# Side-chain replacements in a minibinder against 6-carboxy-5,6,7,8-tetrahydropterin synthase

The target is 6-carboxy-5,6,7,8-tetrahydropterin synthase from Actinomycetes. The site spans strands, adjoining loops and a little helix, and the binder is a 66-residue miniprotein. Every structure and outcome here is computed, and none comes from measurement.

Target sequence: MTTTTEQAPDGTFTISKRFTFDAAHQLTSLGPDHMCARLHGHGYRVEAVLSCAEDELVPPGFVVDFKDLEPLARYIKDTLDHRNLNEVLGFEPTSELLARHLAHWFLTHFTPAVADRLIQIRVSETEKTWATYTLNRRTA

Starting binder: VPPKYYIQDLFLDEDGRYMFLSLKFKKDGKIKYYVYDQRKNKFKRIKKKDYKYYKKKRYKRYDDYR

Predicted starting complex, target first:
């Protein structure tokens, strides 16, 4: 916030895009059922949230073009959709840890023009709950 | 104890109560199909033909939302 400086507008633009996929995860505390540890299948919702300063829009007036986020959609479809997340991911796939994983994946697989504008990844396993991983971005 | 199978494929019904599963078993590599009632925590075996039918039905409804 630029409350100590009352010059030009200092707002920000923020955009988000939602991605969905179906997947399962297993609880490690499930009983001795031969079929598996107890499975939980969810319709996951993922939101990527991007932002830029008021004077940093790119032509024709975008934070990024939404189509530039397609590599994330493709990753989700190819790697997570229809899968048991415990088998695909090397960590306990809570919404929190999945959000962090996707944020780190985003940072390493997009060009700086897109990746530098990511501020959050949000993950929901239900319509009522969300976990958010927020990137701590500071400018010198 | 390691799981006896891998989940090869899955999808949910529209309400998310039922999960349809294609499981590949580690012992013999065979693929078996199930419907899992998440509310009751119960598996019921189904045939491959039925699995394919339910998957096709599920995606046909998505197209209807266009």
């Amino acid at each position: 916030m630029t409350t100590t400086t009352e010059q030009a507008p200092d707002g920000t633009f923020t955009i988000s895009k939602r991605f969905t996929f179906d997947a399962a995860h297993q609880l490690t505390s499930l009983g001795p059922d031969h079929m598996c540890a107890r499975l939980h299948g969810h319709g996951y919702r993922v939101e990527a949230v991007l932002s830029c300063a008021e004077d940093e829009l790119v032509p024709p007036g975008f934070v990024v073009d939404f189509k530039d986020l397609e590599p994330l959609a493709r990753y989700i479809k190819d790697t997570l959709d229809h899968r048991n997340l415990n088998e695909v991911l090397g960590f306990e796939p809570t919404s929190e840890l999945l959000a962090r994983h996707l944020a780190h994946w985003f940072l390493t697989h997009f060009t700086p023009a897109v990746a530098d504008r990511l501020i959050q990844i949000r993950v929901s396993e239900t319509e009522k709950t969300w976990a958010t991983y927020t990137l701590n971005r500071r400018t010198a | 104890v390691p799981p006896k199978y891998y989940i090869q494929d899955l999808f949910l019904d529209e309400d998310g109560r039922y999960m349809f599963l294609s499981l590949k078993f580690k012992k013999d590599g065979k693929i078996k199909y199930y419907v899992y009632d998440q509310r009751k925590n119960k598996f019921k075996r189904i045939k491959k033909k039925d699995y394919k039918y339910y998957k096709k039905k599920r995606y046909k409804r998505y197209d209807d939302y266009r």

The binder's first strand makes backbone hydrogen bonds to target Asp22, His82 and Glu87, while neighbouring strands cover target Leu39 and Gly41. Each step alters the template, meaning the best design so far. Replacements come in groups, so individual explanations are inferences.

## Step 1: K4L, Y6W, L10I

Binder Lys4 has no steady partner, Tyr6 rests on target Glu87, and Leu10 sits among target Asp22, Ala23, Ala24, His82 and Arg83. This variant is predicted to underperform the template in binding and is set aside.

Leu4 reaches target Pro32 and Trp6 stays on Glu87, but the pose shifts and Ile10 loses Asp22. A side chain branching close to the backbone may fit there less well.

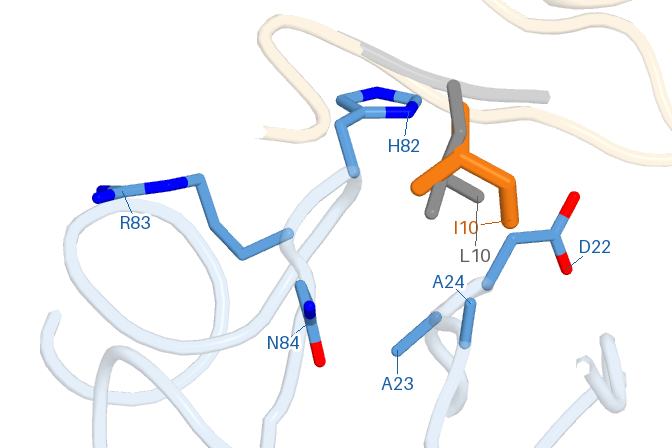
L10I, with the old side chain gray, the new one orange, and target residues including Asp22, Ala24 and His82 blue. In every panel, a dashed line is a polar contact in that particular model; only those that persist from model to model count as bonds in the text.

## Step 2: I7V, F11V, L12V, Y62R

On the first strand, Ile7 touches target Leu39 and Asn84, Phe11 grazes Asp22 and His82, and Leu12 meets Asp22, Gly41 and His42. Binder Tyr62, in a loop, has no steady contact. With these replacements, predicted affinity climbs, and the variant becomes the template.

The pose shifts, with Val7 and Val12 keeping their backbone hydrogen bonds. Arg62 forms salt bridges with target Asp22 and Asp81, and binder Arg58 and Lys55 now reach Asp22 and His82, respectively. Positive charge over this acidic patch plausibly helps, though the valines may contribute.

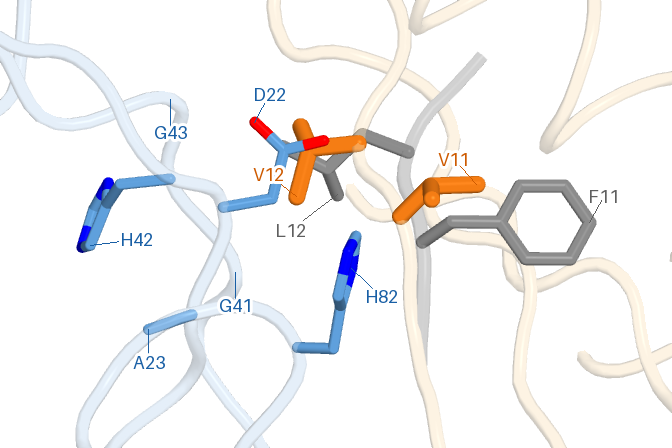
L12V and F11V near target Asp22, Gly41, His42 and His82.

## Step 3: D9S, F43Y, K55F

Binder Asp9 and the helical Lys55 both lie against target His82, while Phe43 on the fourth strand now lacks a partner. The model expects binding to rise, and all three replacements carry forward.

Tyr43 meets target Met35, Phe55 lies on His82, and Ser9 only brushes it. Aromatic packing could help, as could removing a carboxylate near an acidic surface.

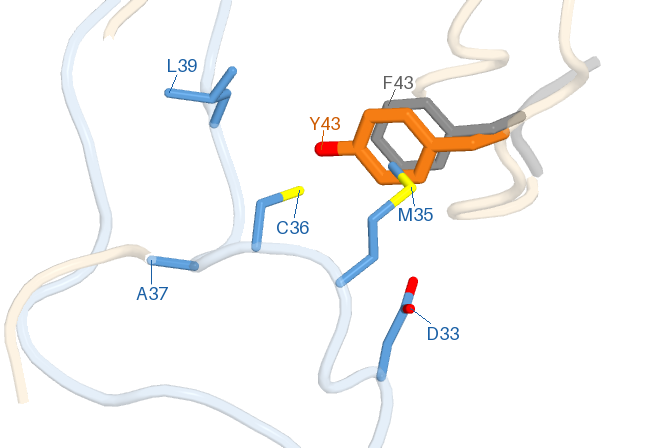
F43Y near target Met35, Cys36 and Leu39.

## Step 4: K4Q, Q38K, R58E

Binder Lys4 grazes target His34, the loop residue Gln38 hydrogen-bonds to the backbone of target Gly41, and Arg58 pairs with Asp22. In predicted binding, this variant falls far short of the template, which stays.

No reliable pose emerges. Glu58 would face a like charge, and lysine may not reproduce the glutamine's hydrogen bond.

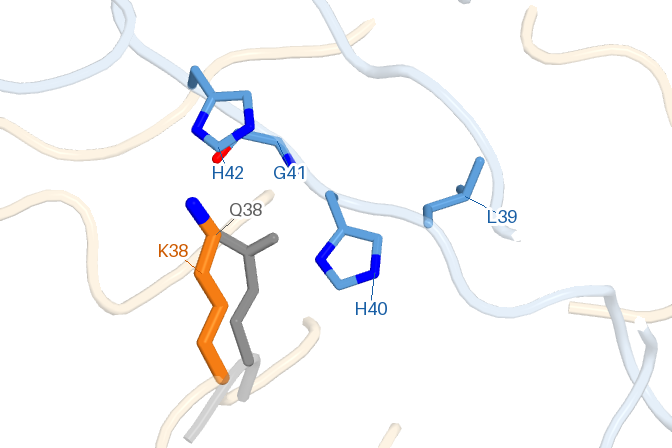
Q38K laid onto the earlier pose, near target His40, Gly41 and His42.

## Step 5: S9L, Y43Q, R66K

Binder Ser9 brushes target His82, Tyr43 touches Met35, and the terminal Arg66 is unengaged. Here computed affinity drops steeply, and the variant is discarded.

The model cannot place it with confidence. Crowding at position 9 or lost aromatic packing at 43 is conceivable, but such modest contacts hardly explain the size of the fall.

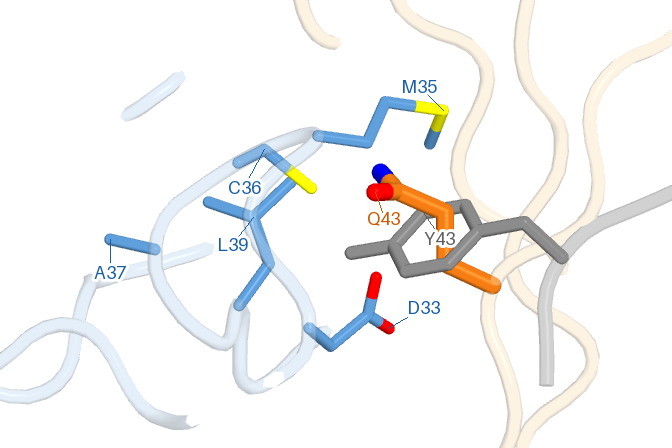
Y43Q laid onto the earlier pose, near target Met35 and Cys36.

## Step 6: Y6R, D64V, Y65D

Binder Tyr6 lies on target Glu87. In the binder's tail, Asp64 is free and Tyr65 grazes target Lys17. Binding is expected to hold about level, so the template stays.

Arg6 adds a salt bridge to Glu87, and neither new tail residue makes steady contact. The ion pair may barely repay its loss of hydration, or the tail changes may offset it.

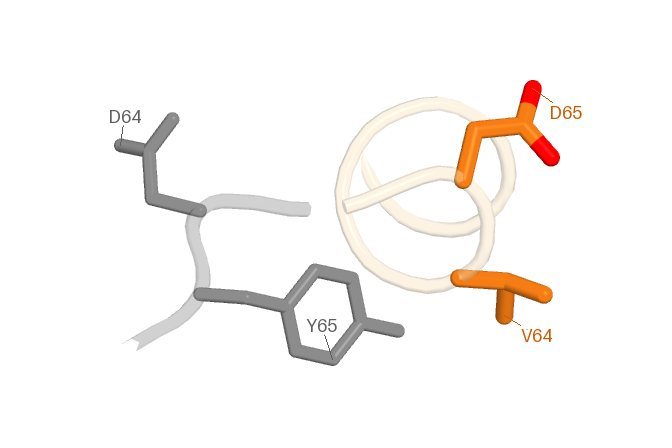
Y65D and D64V, with the old binder laid onto the new pose and no target residue close enough to draw.

## Step 7: Y6F, V12Y, M19Y, N41D

Binder Val12 and Met19 both meet target Gly41, with Met19 also covering Ala24 and Leu39. Tyr6 touches target Glu87, and Asn41 touches target Arg38. This variant is modelled to bind far less well than the template and is dropped.

Its placement is uncertain. Two tyrosines may be too bulky where the binder's sheet closely approaches the target backbone.

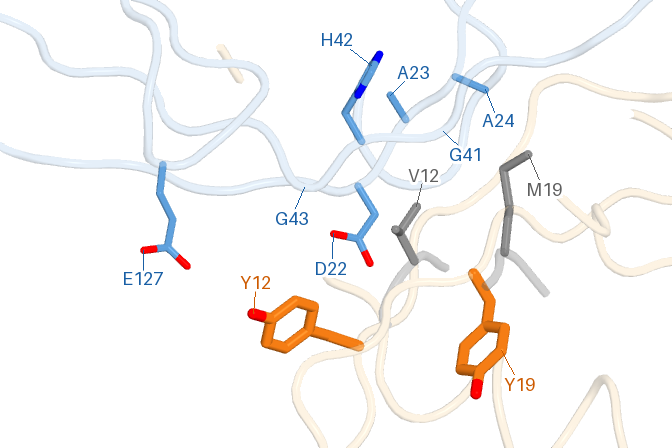
V12Y and M19Y laid onto the earlier pose, near target Asp22, Ala24 and Gly41.

## Step 8: Y59E, D64N, R66Q

The binder's helical Tyr59 now only grazes target Lys77, and its Asp64 and Arg66 have no steady partners. Predicted affinity climbs, making this the template.

Glu59 hydrogen-bonds to target His82 despite sitting near the like-charged Asp81. Gln66 brushes target Lys17 and Arg18, while Asn64 stays free. The hydrogen bond may outweigh the repulsion, and a neutral residue at 66 may better suit those basic neighbours.

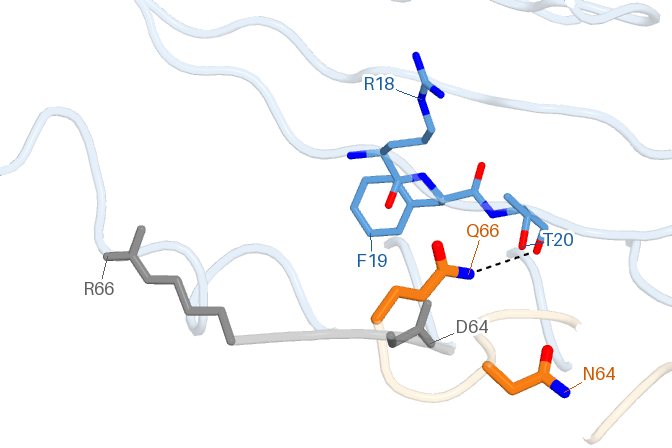
R66Q and D64N near target Arg18, Phe19 and Thr20, with the old binder laid onto the new pose.

## Step 9: Y6N, V7Q, Y36V

Binder Tyr6 rests on target Glu87, Val7 touches Asn84 and bonds to Glu87 through its backbone, and Tyr36 skims target Leu39. The model expects binding to fall sharply, and the template is kept.

There is no dependable pose to inspect. Polar amides at 6 and 7 may loosen the packing at this end of the strand.

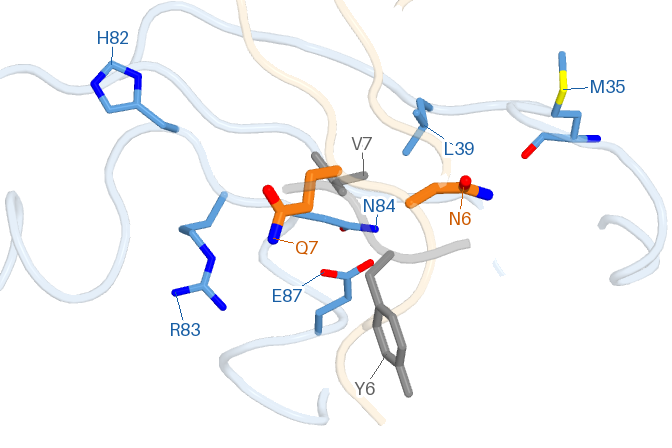
V7Q and Y6N laid onto the earlier pose, near target Leu39, Asn84 and Glu87.

## Step 10: Y6S, L10E, L21Y

Binder Tyr6 contacts target Glu87, Leu10 nestles between the Asp22 strand and His82 loop, and Leu21 covers Leu39. This variant is predicted to underperform the template by a wide margin and goes no further.

The model finds no convincing arrangement. Burying a carboxylate beside target Asp22 is a likely cost, although the other replacements could also disturb packing.

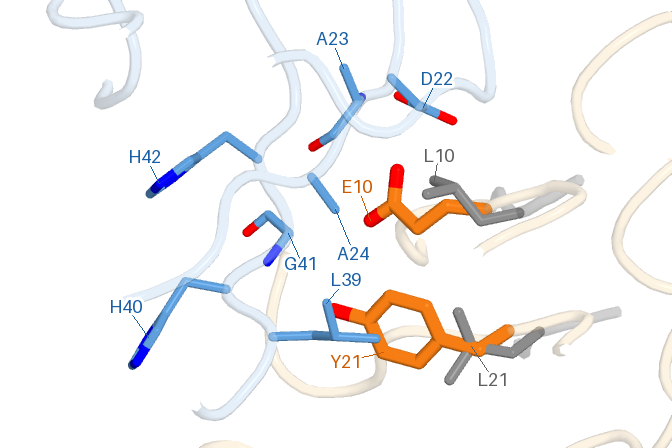
L10E and L21Y near target Asp22, Ala24 and Leu39.

## Step 11: V1D, Y34W, R58N

Binder Val1 and Tyr34 lack steady contacts, whereas Arg58 makes a salt bridge with target Asp22. With these replacements, computed affinity declines, leaving the template in place.

Asn58 hydrogen-bonds to Asp22, and Trp34 and other binder residues gain contacts around target Met35. That extra packing apparently fails to make up for the lost charge pairing.

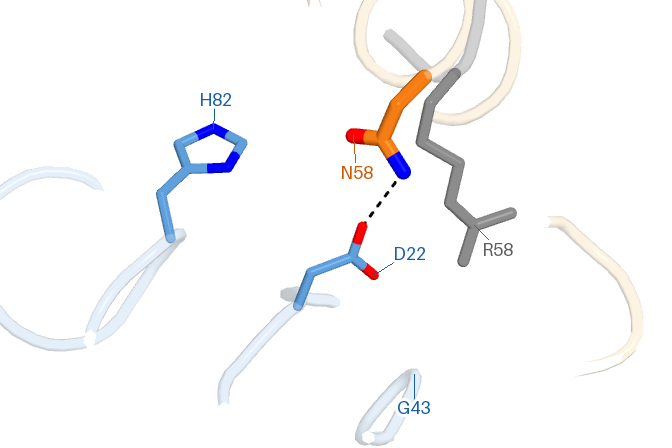
R58N near target Asp22, Gly43 and His82.

## Step 12: P2L, S9V, L21F, R62S

Binder Pro2 is free, Ser9 brushes target His82, and Leu21 touches Leu39. Arg62 lies against target Phe21 while bridging Asp22 and Asp81. Binding is expected to fall greatly, so nothing carries forward.

The binder adopts a different pose, with Val9 on target Ala24 and Leu2, Phe21 and Ser62 of the binder unengaged. Losing both the salt bridges and the leucine packing may release the earlier orientation.

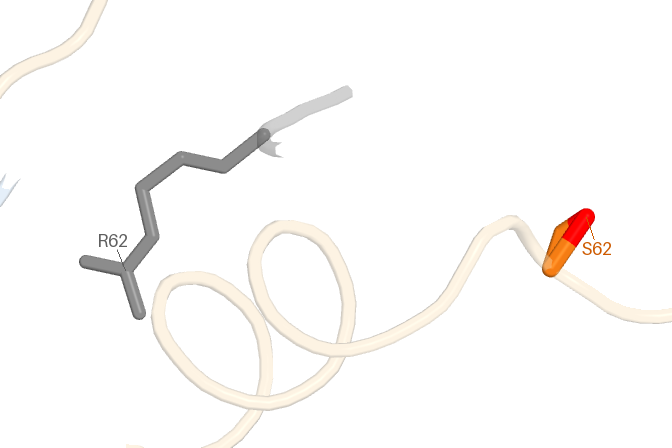
R62S, with the old binder laid onto the new pose and no target residue near enough to draw.

## Step 13: S9Q, L10N, Y34M

Binder Ser9 skims target His82, Leu10 fills the space by Ala23 and Ala24, and Tyr34 has no steady partner. The variant trails the template badly in predicted binding and is set aside.

No trustworthy pose results. Asparagine, smaller and polar, probably substitutes poorly for leucine against the target's alanines.

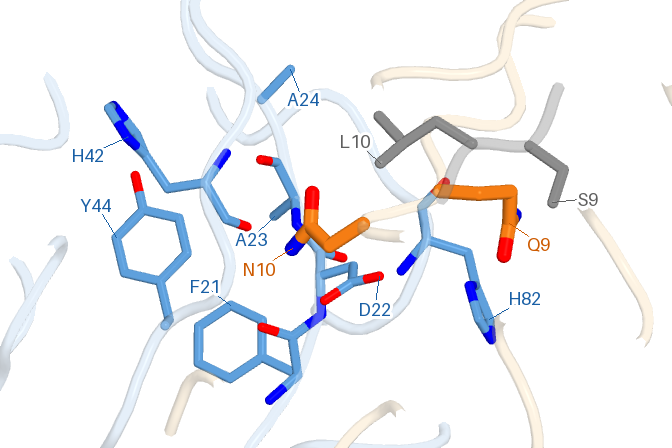
L10N and S9Q laid onto the earlier pose, near target Asp22, Ala23, Ala24 and His82.

## Step 14: K4N, Y36V, D63E

Binder Lys4 and Asp63 are unengaged loop residues, and Tyr36 on the third strand grazes target Leu39. Predicted affinity is roughly preserved, and the template stays.

None of the new residues makes steady contact. Elsewhere, added packing on target Leu39 and His82 may balance losses that include binder Arg62's bridge to Asp22. Tolerance of Y36V here suggests that positions 6 and 7 were the trouble in step 9.

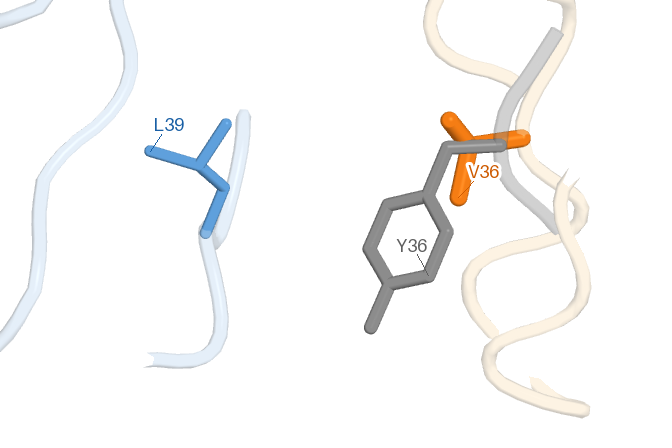
Y36V beside target Leu39.

## Step 15: V7F, Y34P, Q38E

Binder Val7 sits on target Asn84, Tyr34 is free, and Gln38 bonds to the backbone of target Gly41. The model expects a large fall in binding, and the variant is dropped.

Its pose is unresolved. Proline could disrupt the third strand, phenylalanine could crowd target Asn84, and glutamate cannot donate a hydrogen bond as glutamine can.

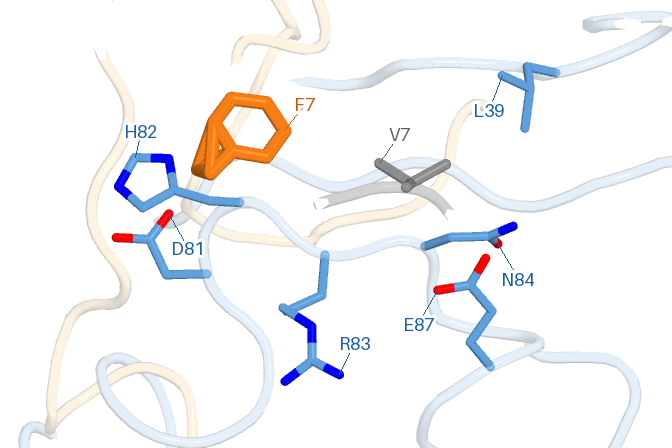
V7F laid onto the earlier pose, near target Leu39, Asn84 and Glu87.

## Step 16: L10N, V12Y, F25D

Binder Leu10 spans target Asp22 to Ala24 and the His82 loop, while Val12 meets Asp22, Gly41 and His42. Phe25, on the binder's second strand, has no steady target contact. This variant is predicted to bind far less well than the template, which is retained.

Asn10 and Tyr12 both add hydrogen bonds to the target backbone, but position 10 stops packing against Asp22, Ala24 and Arg83, and position 12 loses its backbone bond to Asp22. The new polar contacts seem poor compensation, and Asp25 may also destabilize the binder's sheet.

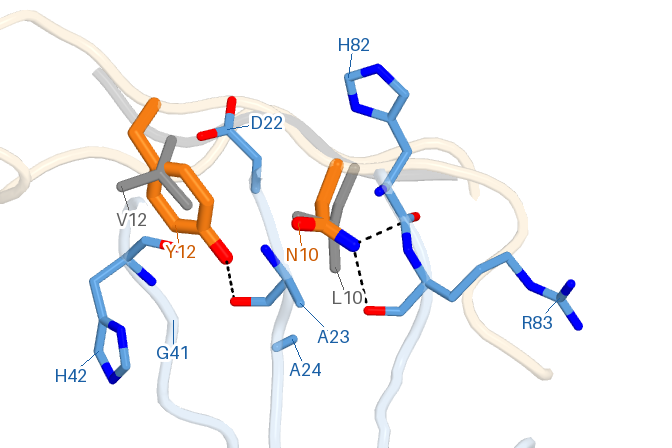
L10N and V12Y near target Ala23, His42, His82 and Arg83.

## Step 17: K4I, F55H, Q66M

Binder Lys4 is free, Phe55 rests on target His82, and Gln66 brushes Lys17 and Arg18. Modelled affinity is essentially preserved, so the template is unchanged.

His55 keeps the His82 contact, suggesting that either ring can serve. Ile4 grazes target His34 and Met35, binder Val7 reaches Leu39, and Met66 finds no partner.

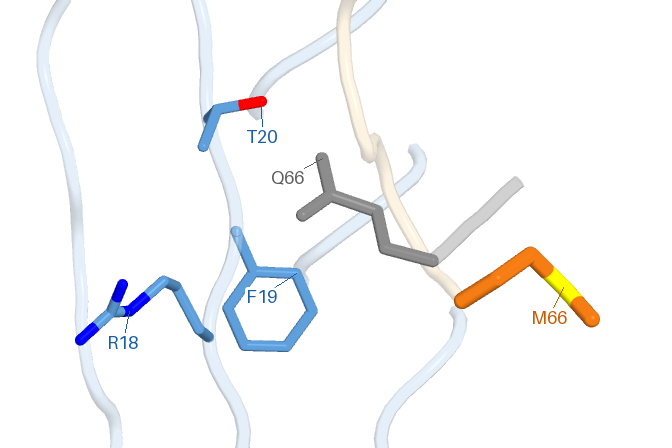
Q66M near target Arg18, Phe19 and Thr20.

## The replacements carried forward

The best design comes from step 8 and carries I7V, D9S, F11V, L12V, F43Y, K55F, Y59E, Y62R, D64N and R66Q. It is predicted to bind far better than the start, with a confidently modelled interface.

Final binder: VPPKYYVQSLVVDEDGRYMFLSLKFKKDGKIKYYVYDQRKNKYKRIKKKDYKYYFKKREKRRDNYQ

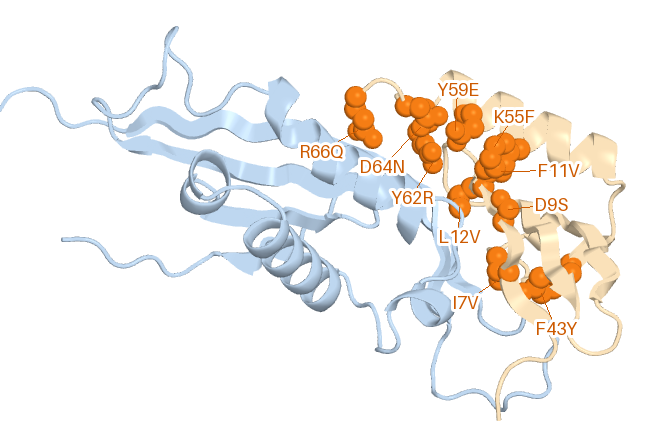
The final complex, with the target pale blue, the binder pale orange, and side chains that differ from the start as orange spheres.

## What this target wants

The predictions favor a first strand held by backbone hydrogen bonds from binder positions 7, 10 and 12 to target Glu87, His82 and Asp22. Leucine is preferred at 10, flanked by compact valines at 7 and 12. Binder Met19 and Leu21 supply nonpolar cover for target Leu39, and Gln38 offers a neutral amide to the backbone of target Gly41.

In and beyond the binder's helix, they favor arginines at 58 and 62 facing the acidic patch of target Asp22 and Asp81, with a ring at 55 and a hydrogen-bonding side chain at 59 beside target His82. Binder positions 4, 36 and 63 to 66 appear more permissive.

Within the limits of grouped replacements, the predictions argue against polar residues at binder position 10, bulky aromatics at 7, 12, 19 or 21, charge at 38, proline within the sheet, and the loss of either interface arginine.